The target was the psi subunit of DNA polymerase III from Gammaproteobacteria: MQSRNEYLEALGIPDFLYSKIELVPETSAPLSFMVIELSSKDSFCETGKTRDLLVKMLASIELNLNNIHLASVELSSLDSFIKENPAQVVLVMDSTFKSDKPSLFSTYHPRDVIKDSSLKRDTWEILKRVKQCLK

The starting design was a 71-residue minibinder: SEREMGEVLEKLAEGYIEGDRREFRRAYEEFARKFGERKARELLRVIRDYMMSLEMSPQAMVAALFFFLDD

Backbone model:
Amino acid sequence: MQSRNEYLEALGIPDFLYSKIELVPETSAPLSFMVIELSSKDSFCETGKTRDLLVKMLASIELNLNNIHLASVELSSLDSFIKENPAQVVLVMDSTFKSDKPSLFSTYHPRDVIKDSSLKRDTWEILKRVKQCLK
Amino acid sequence: SEREMGEVLEKLAEGYIEGDRREFRRAYEEFARKFGERKARELLRVIRDYMMSLEMSPQAMVAALFFFLDD
């Protein structure tokens, strides 16, 4: 297979796009995955733009809402909530939260990403790590 | 429209994942015609910067592209 296409290069399509042949990834169903917000403002537990963006985020790591627990939990109640609702992976979508555990992740809330698209790269890096942990 | 963009991105992702240069080129050209040269170059930058080393299904790739390209 040729690694270079002069026509595509004239269109600005870099040759490296064609040198990368990927195996088709297999999606494993999550055993238990929970996504938490720490405020009900623009909540992703309700229909709306933030939920629509959350759906896109989860789809990018090959998940859908059918297999995921969503919850709105105050910070002061978070530790007890996690203990009472154990999950293999927990993602807290709040920029002020920082995790000290390997299966507890944090990233930006969709309401913040809607307002500031520069957050998308950092958000996506966390989502990729979540996907790896769910394998 | 979001539906129209999704249909073009599906073709593009399939061409990329399968290594089908003709399909990828056609989808890229269609994307550029429908959504503009600026957004088409952003699409390539996103693929280059964020996706080249990843194993992804076509569906996951489309979803990621929507996430990055949606303003």

The site was mostly helical. Binder Phe67, in helix 4, lay against target Leu53, Met57, Val113, Lys120, Thr123 and Trp124, and binder Tyr50, Leu54, Ala64 and Phe68 also met that tryptophan. Binder Glu2 and Asp70 formed salt bridges with target Lys56, while binder Ser57 hydrogen-bonded to target Glu62. All structures and binding effects here were computed, not measured, and may be mistaken. Each mutant was compared with the baseline, the best design up to that point.

R21E+R25Y+A63V was predicted to impair binding. Neither helix 2 arginine had a lasting target contact, whereas binder Ala63 sat against target Ala59 and Ser60. A branched valine may have crowded that spot, but the mutant could not be placed reliably and no swap was tested alone.

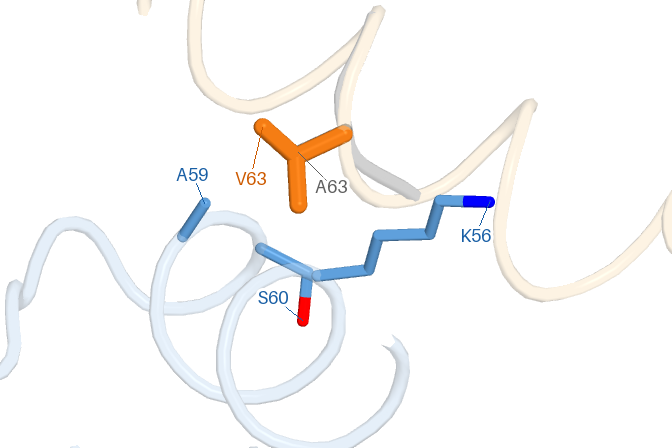
A63V is overlaid on the baseline pose beside target Lys56, Ala59 and Ser60, with the old side chain gray, the new one orange and target residues blue. Each close-up shows one of several predicted models, with close polar atoms joined by dashes; the description keeps to bonds found in a majority of the models.

M51E left predicted binding about the same and was not kept. The helix 3 methionine had no stable target partner, and glutamate only grazed target Lys128. As the binder shifted, its Asp49 gained a backbone hydrogen bond with target Arg121 and its Leu54 left target Trp124, perhaps an even trade.

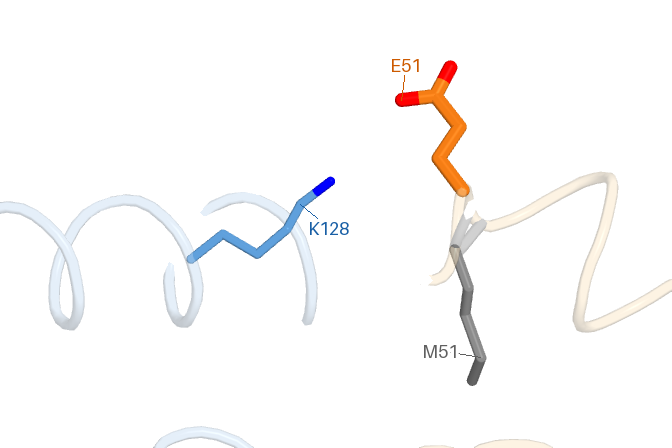
M51E is shown with target Lys128.

The L44I+M56Y mutant was predicted to bind worse. Binder Leu44, in helix 3, had not engaged the target, and loop residue Met56 had only brushed target Ser60 and Trp124. No dependable model of the new complex emerged, so the cause stayed open.

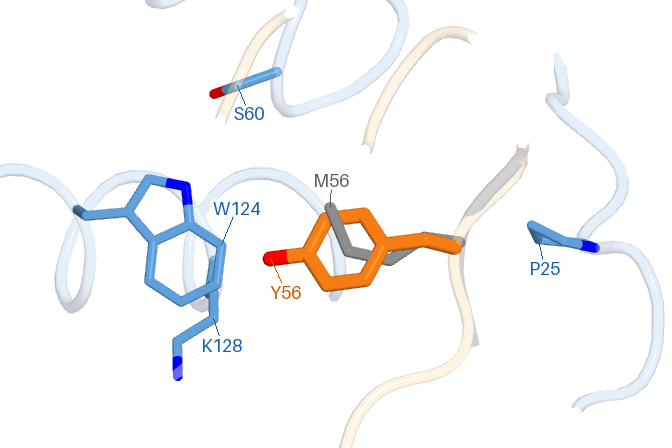
M56Y is overlaid on the baseline pose near target Ser60, Trp124 and Lys128.

Y16F was also predicted to impair binding. It removed a hydroxyl from a helix 1 residue with no persistent target contact, yet the binder's placement became uncertain. The contacts did not explain this.

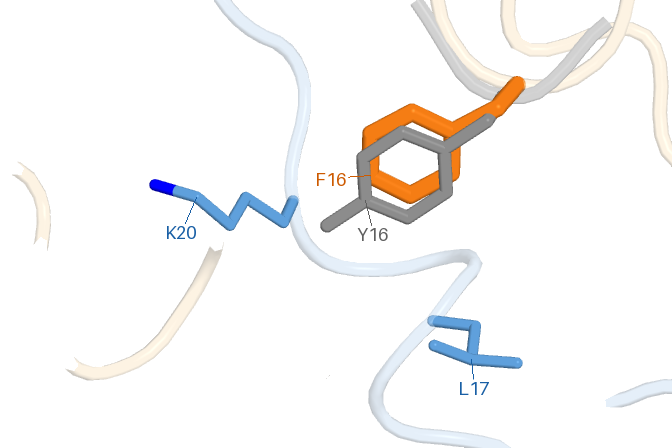
Y16F is overlaid on the baseline pose near target Leu17 and Lys20.

E29D made little difference to predicted binding and was set aside. The binder moved, but this shortened helix 2 side chain kept its charge and engaged the target in neither form.

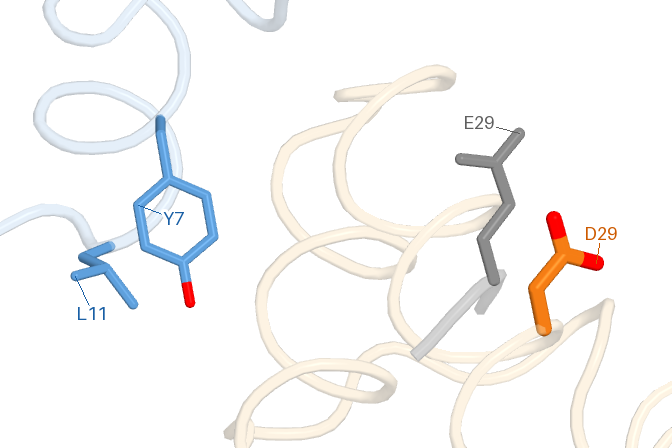
E29D is shown with target Tyr7 and Leu11.

With R21L+F68W, the design was predicted to bind worse. Binder Arg21 had been outside the interface, while Phe68 had rested on target Lys120 and Trp124. The larger ring may have fitted poorly, though there was no trustworthy pose to check.

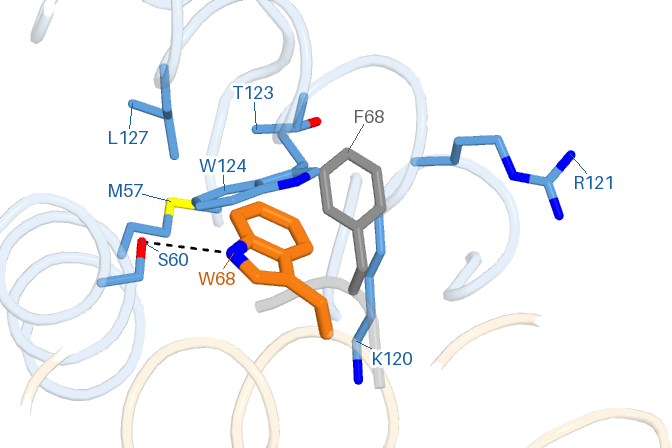
F68W is shown among target residues including Lys120, Arg121 and Trp124.

M51V+S53W+F68W was predicted to impair binding, leaving the starting design as the baseline. Of these binder positions, only 68 had consistently touched the target. Both mutants carrying Trp68 lacked a reliable pose, which cast suspicion on that swap without isolating it.

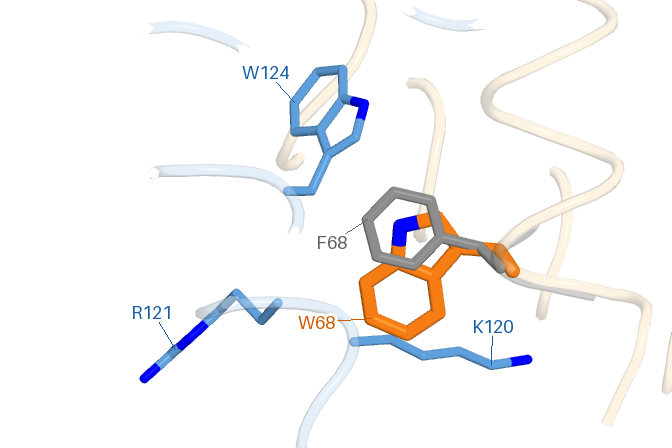
F68W is overlaid on the baseline pose beside target Lys120, Arg121 and Trp124.

Y50D was predicted to improve binding greatly and became the baseline. In helix 3, tyrosine had leaned on target Arg121 and Trp124. Aspartate formed a salt bridge with the arginine, stayed against the tryptophan and added a backbone hydrogen bond with it. Binder Phe68 also reached target Arg121. Pairing opposite charges probably outweighed the cost of sitting near the target's negative Glu125.

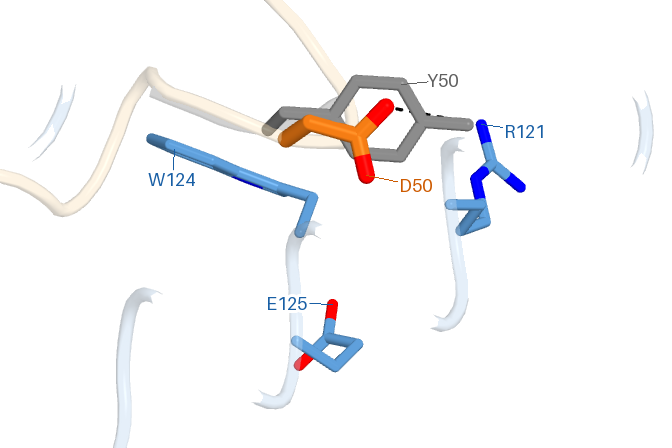
Y50D is shown with target Arg121, Trp124 and Glu125.

The R48A mutant was predicted to bind worse. Neither side chain at this helix 3 position held the target, but the pose changed and brought binder Arg45 near target Arg121. Repulsion between those positive charges may have contributed.

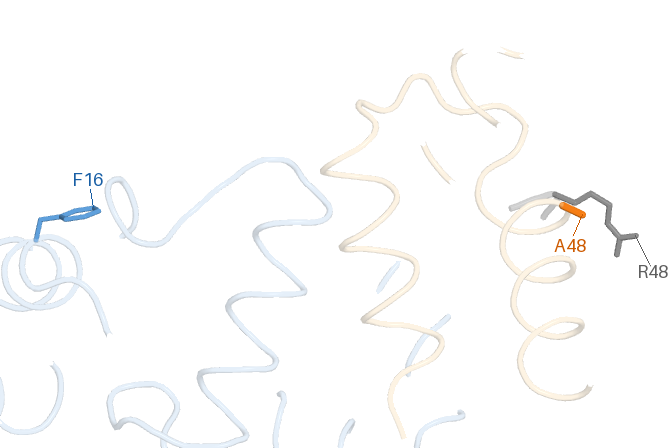
R48A is shown with target Phe16.

E18D+D50V was predicted to impair binding severely. Binder position 18, in helix 1, remained outside the interface. In a shifted pose, Val50 still touched target Trp124 but lost the hydrogen bond to it and the salt bridge to target Arg121. Despite the accompanying swap, this supported the inference that position 50 needed more than the nonpolar contact tyrosine or valine offered.

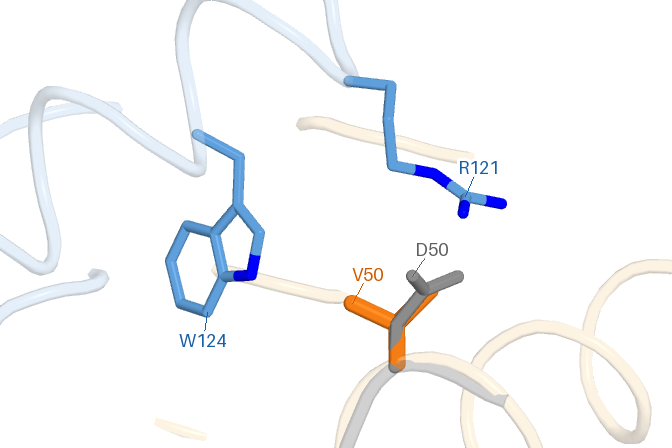
D50V is shown with target Arg121 and Trp124.

E10M+M51L was predicted to bind better, and both swaps were carried forward. The binder repositioned, and its Leu51 settled against target Trp124, a contact methionine had not maintained. Met10, in helix 1, had no consistent partner at this stage. Leucine's nonpolar branch plausibly suited the aromatic ring, but the two contributions could not be separated.

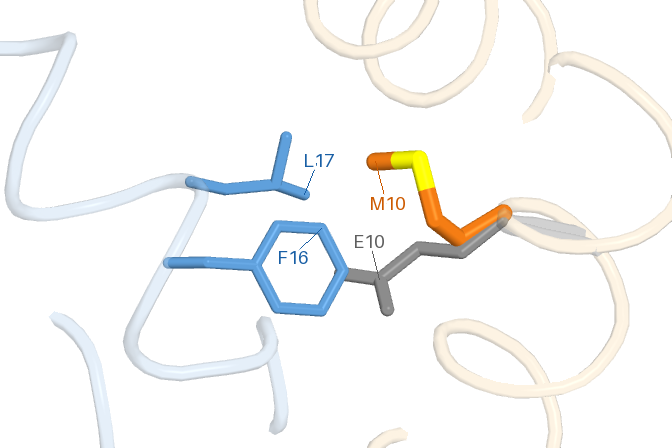
E10M is shown with target Phe16 and Leu17.

The S57Y+F67H mutant was predicted to bind far worse. Binder loop residue Ser57 had hydrogen-bonded to target Glu62, and Phe67 had occupied the patch around target Leu53, Met57 and Val113. A bulky tyrosine could have disrupted the former, and a more polar histidine the latter, but no credible pose was available to tell.

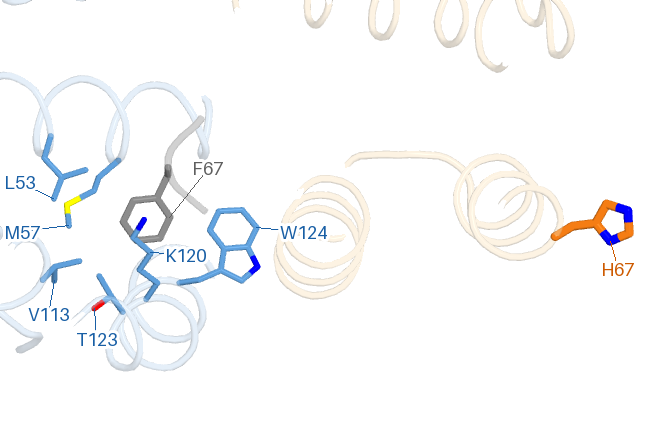
F67H is overlaid on the baseline pose among target Leu53, Met57, Val113 and their neighbours.

F66L was predicted to improve binding and joined the baseline. The helix 4 phenylalanine had pressed against target Lys56, which leucine only skimmed, while binder Met56 gained contact with target Trp124. The benefit may therefore have been indirect, with a smaller side chain letting other parts settle.

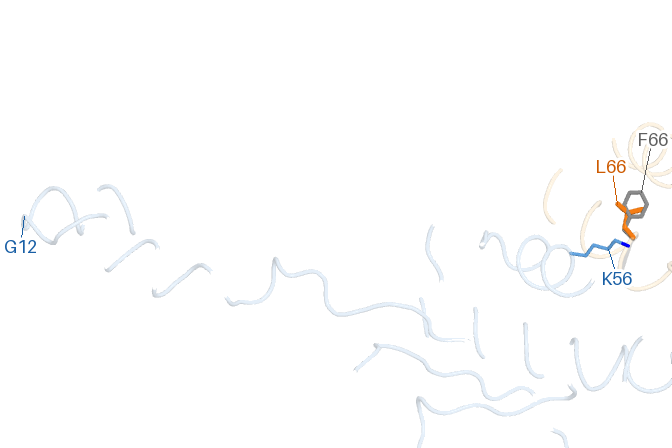
F66L is shown with target Gly12 and Lys56.

After D49E, predicted binding was essentially unchanged, and the baseline stood. Both acids formed a salt bridge from helix 3 to target Arg121, so the extra length apparently mattered little.

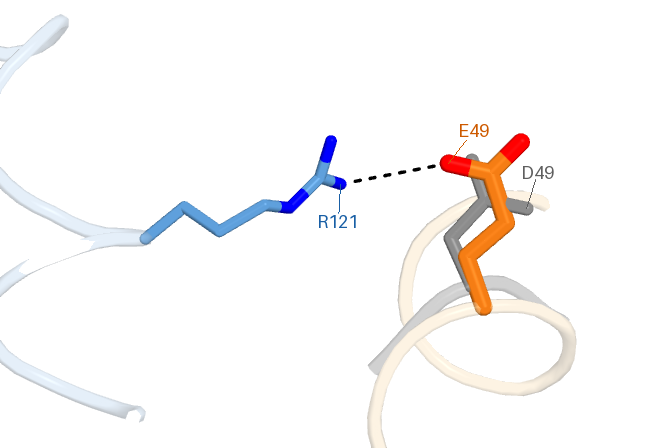
D49E is shown with target Arg121.

R45Y+S57K+A60T was predicted to impair binding. Binder Tyr45 removed a positive charge near target Arg121, and Thr60 kept alanine's contacts with target Ser60 and Glu62. However, binder Lys57 scarcely reached that glutamate, losing serine's hydrogen bond despite its attractive charge. Binder Asp49, Met56 and Phe67 also lost their respective contacts with target Arg121, Trp124 and Val113, suggesting a wider loosening.

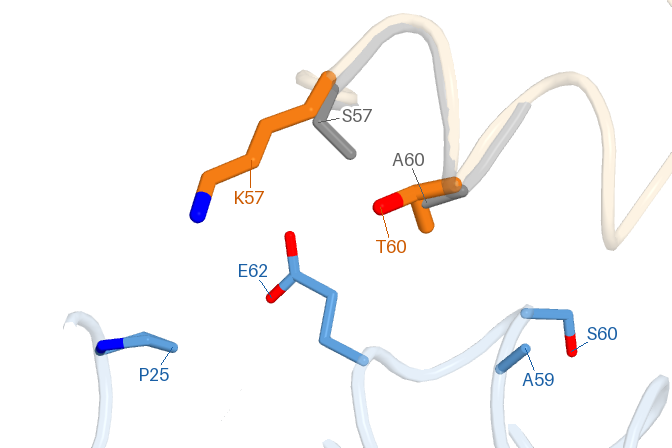
A60T and S57K are shown with target Ala59, Ser60 and Glu62.

The D49E+S53G+D70T mutant was predicted to bind better and became the baseline. Binder Glu49 preserved the bridge to target Arg121, and loop position 53 still had no regular partner. Binder Thr70 replaced a salt bridge to target Lys56 with a hydrogen bond and kept the backbone bond with target Lys120. Elsewhere, binder Glu55 gained a backbone hydrogen bond with target Lys131, and binder Phe68 regained target Arg121. Since D49E alone had been neutral, the other swaps probably mattered, separately or in combination.

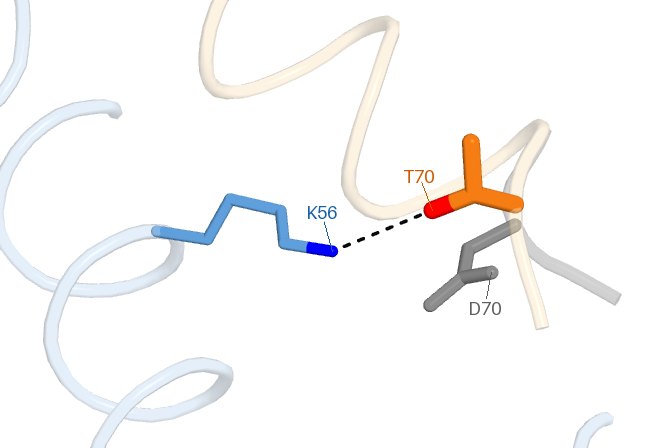
D70T is shown with target Lys56.

E2N+L66E+F67D was predicted to impair binding sharply. Binder Glu2 had paired with target Lys56, Leu66 had by now come to rest on target Pro14, and Phe67 had covered the hydrophobic patch. The mutant had no convincing placement. Putting acids against nonpolar surfaces was a likely cost, as was removing the charge at position 2.

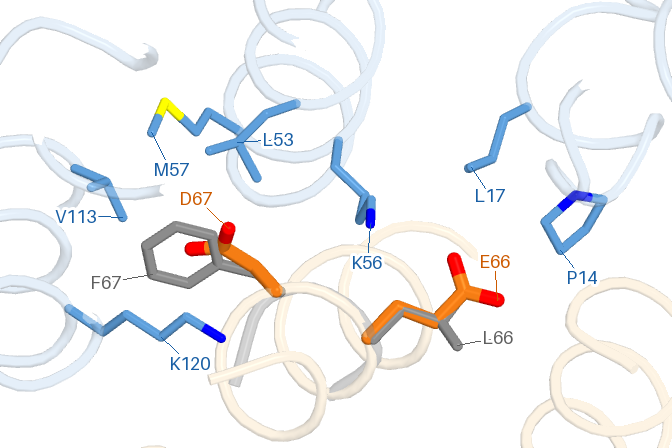
F67D and L66E are overlaid on the baseline pose near target Pro14, Leu53, Met57 and Val113.

R3E+G6A was predicted to bind about as well as the baseline and was not adopted. In helix 1, Glu3 lost arginine's packing and salt bridge with target Glu9 and its backbone hydrogen bond with target Gly12. Binder Ala6 lost glycine's faint touch on target Pro14. These contacts apparently contributed little.

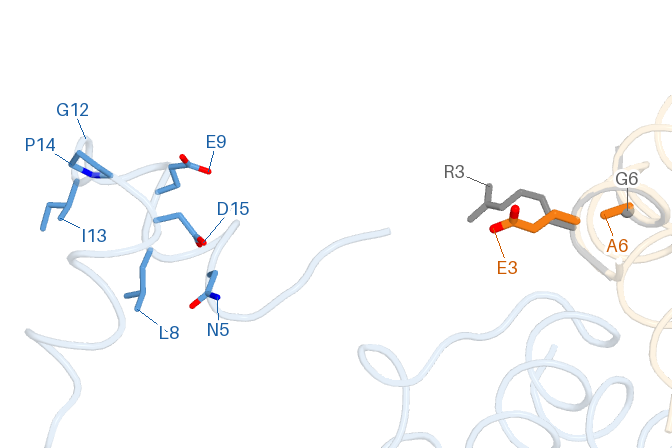
R3E and G6A are shown with target residues including Glu9, Gly12 and Pro14.

The best design overall carried E10M+D49E+Y50D+M51L+S53G+F66L+D70T and was predicted to bind far better than the start, with a confidently modelled interface: SEREMGEVLMKLAEGYIEGDRREFRRAYEEFARKFGERKARELLRVIREDLMGLEMSPQAMVAALLFFLTD

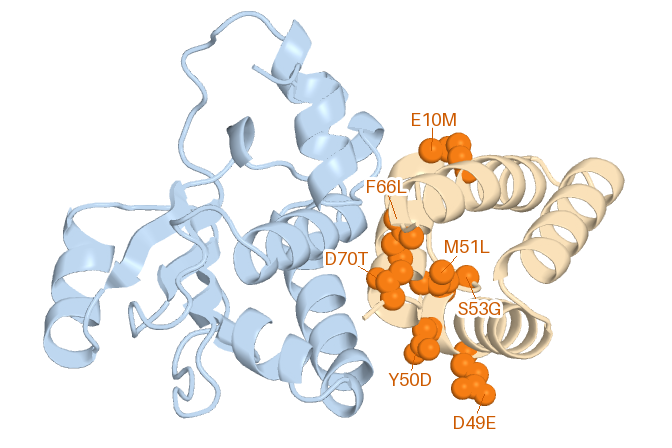
The final complex is shown with the target pale blue, the binder pale orange and side chains that differ from the start as orange spheres.

Taken together, the predictions favored a nonpolar core with well-matched polar partners around it. Binder Phe67 covered target Leu53, Met57 and Val113, while binder Leu51, Leu54, Met56, Ala64 and Phe68 surrounded target Trp124. Leucine was preferred to phenylalanine at binder position 66, beside target Pro14, and binder Met10 and Val62 ended up against target Phe16. The clearest single gain came from aspartate at binder position 50, facing target Arg121, with either acid serving at 49. The favored design also kept small hydrogen-bonding side chains at 57 and 70, for target Glu62 and Lys56.

The predictions disfavored losing the binder's Asp50, placing polar or charged residues at 67, and adding bulk at 57, 63 or 68, although that evidence came from combined swaps. They also favored keeping binder Tyr16 and Arg48, even though neither held the target directly.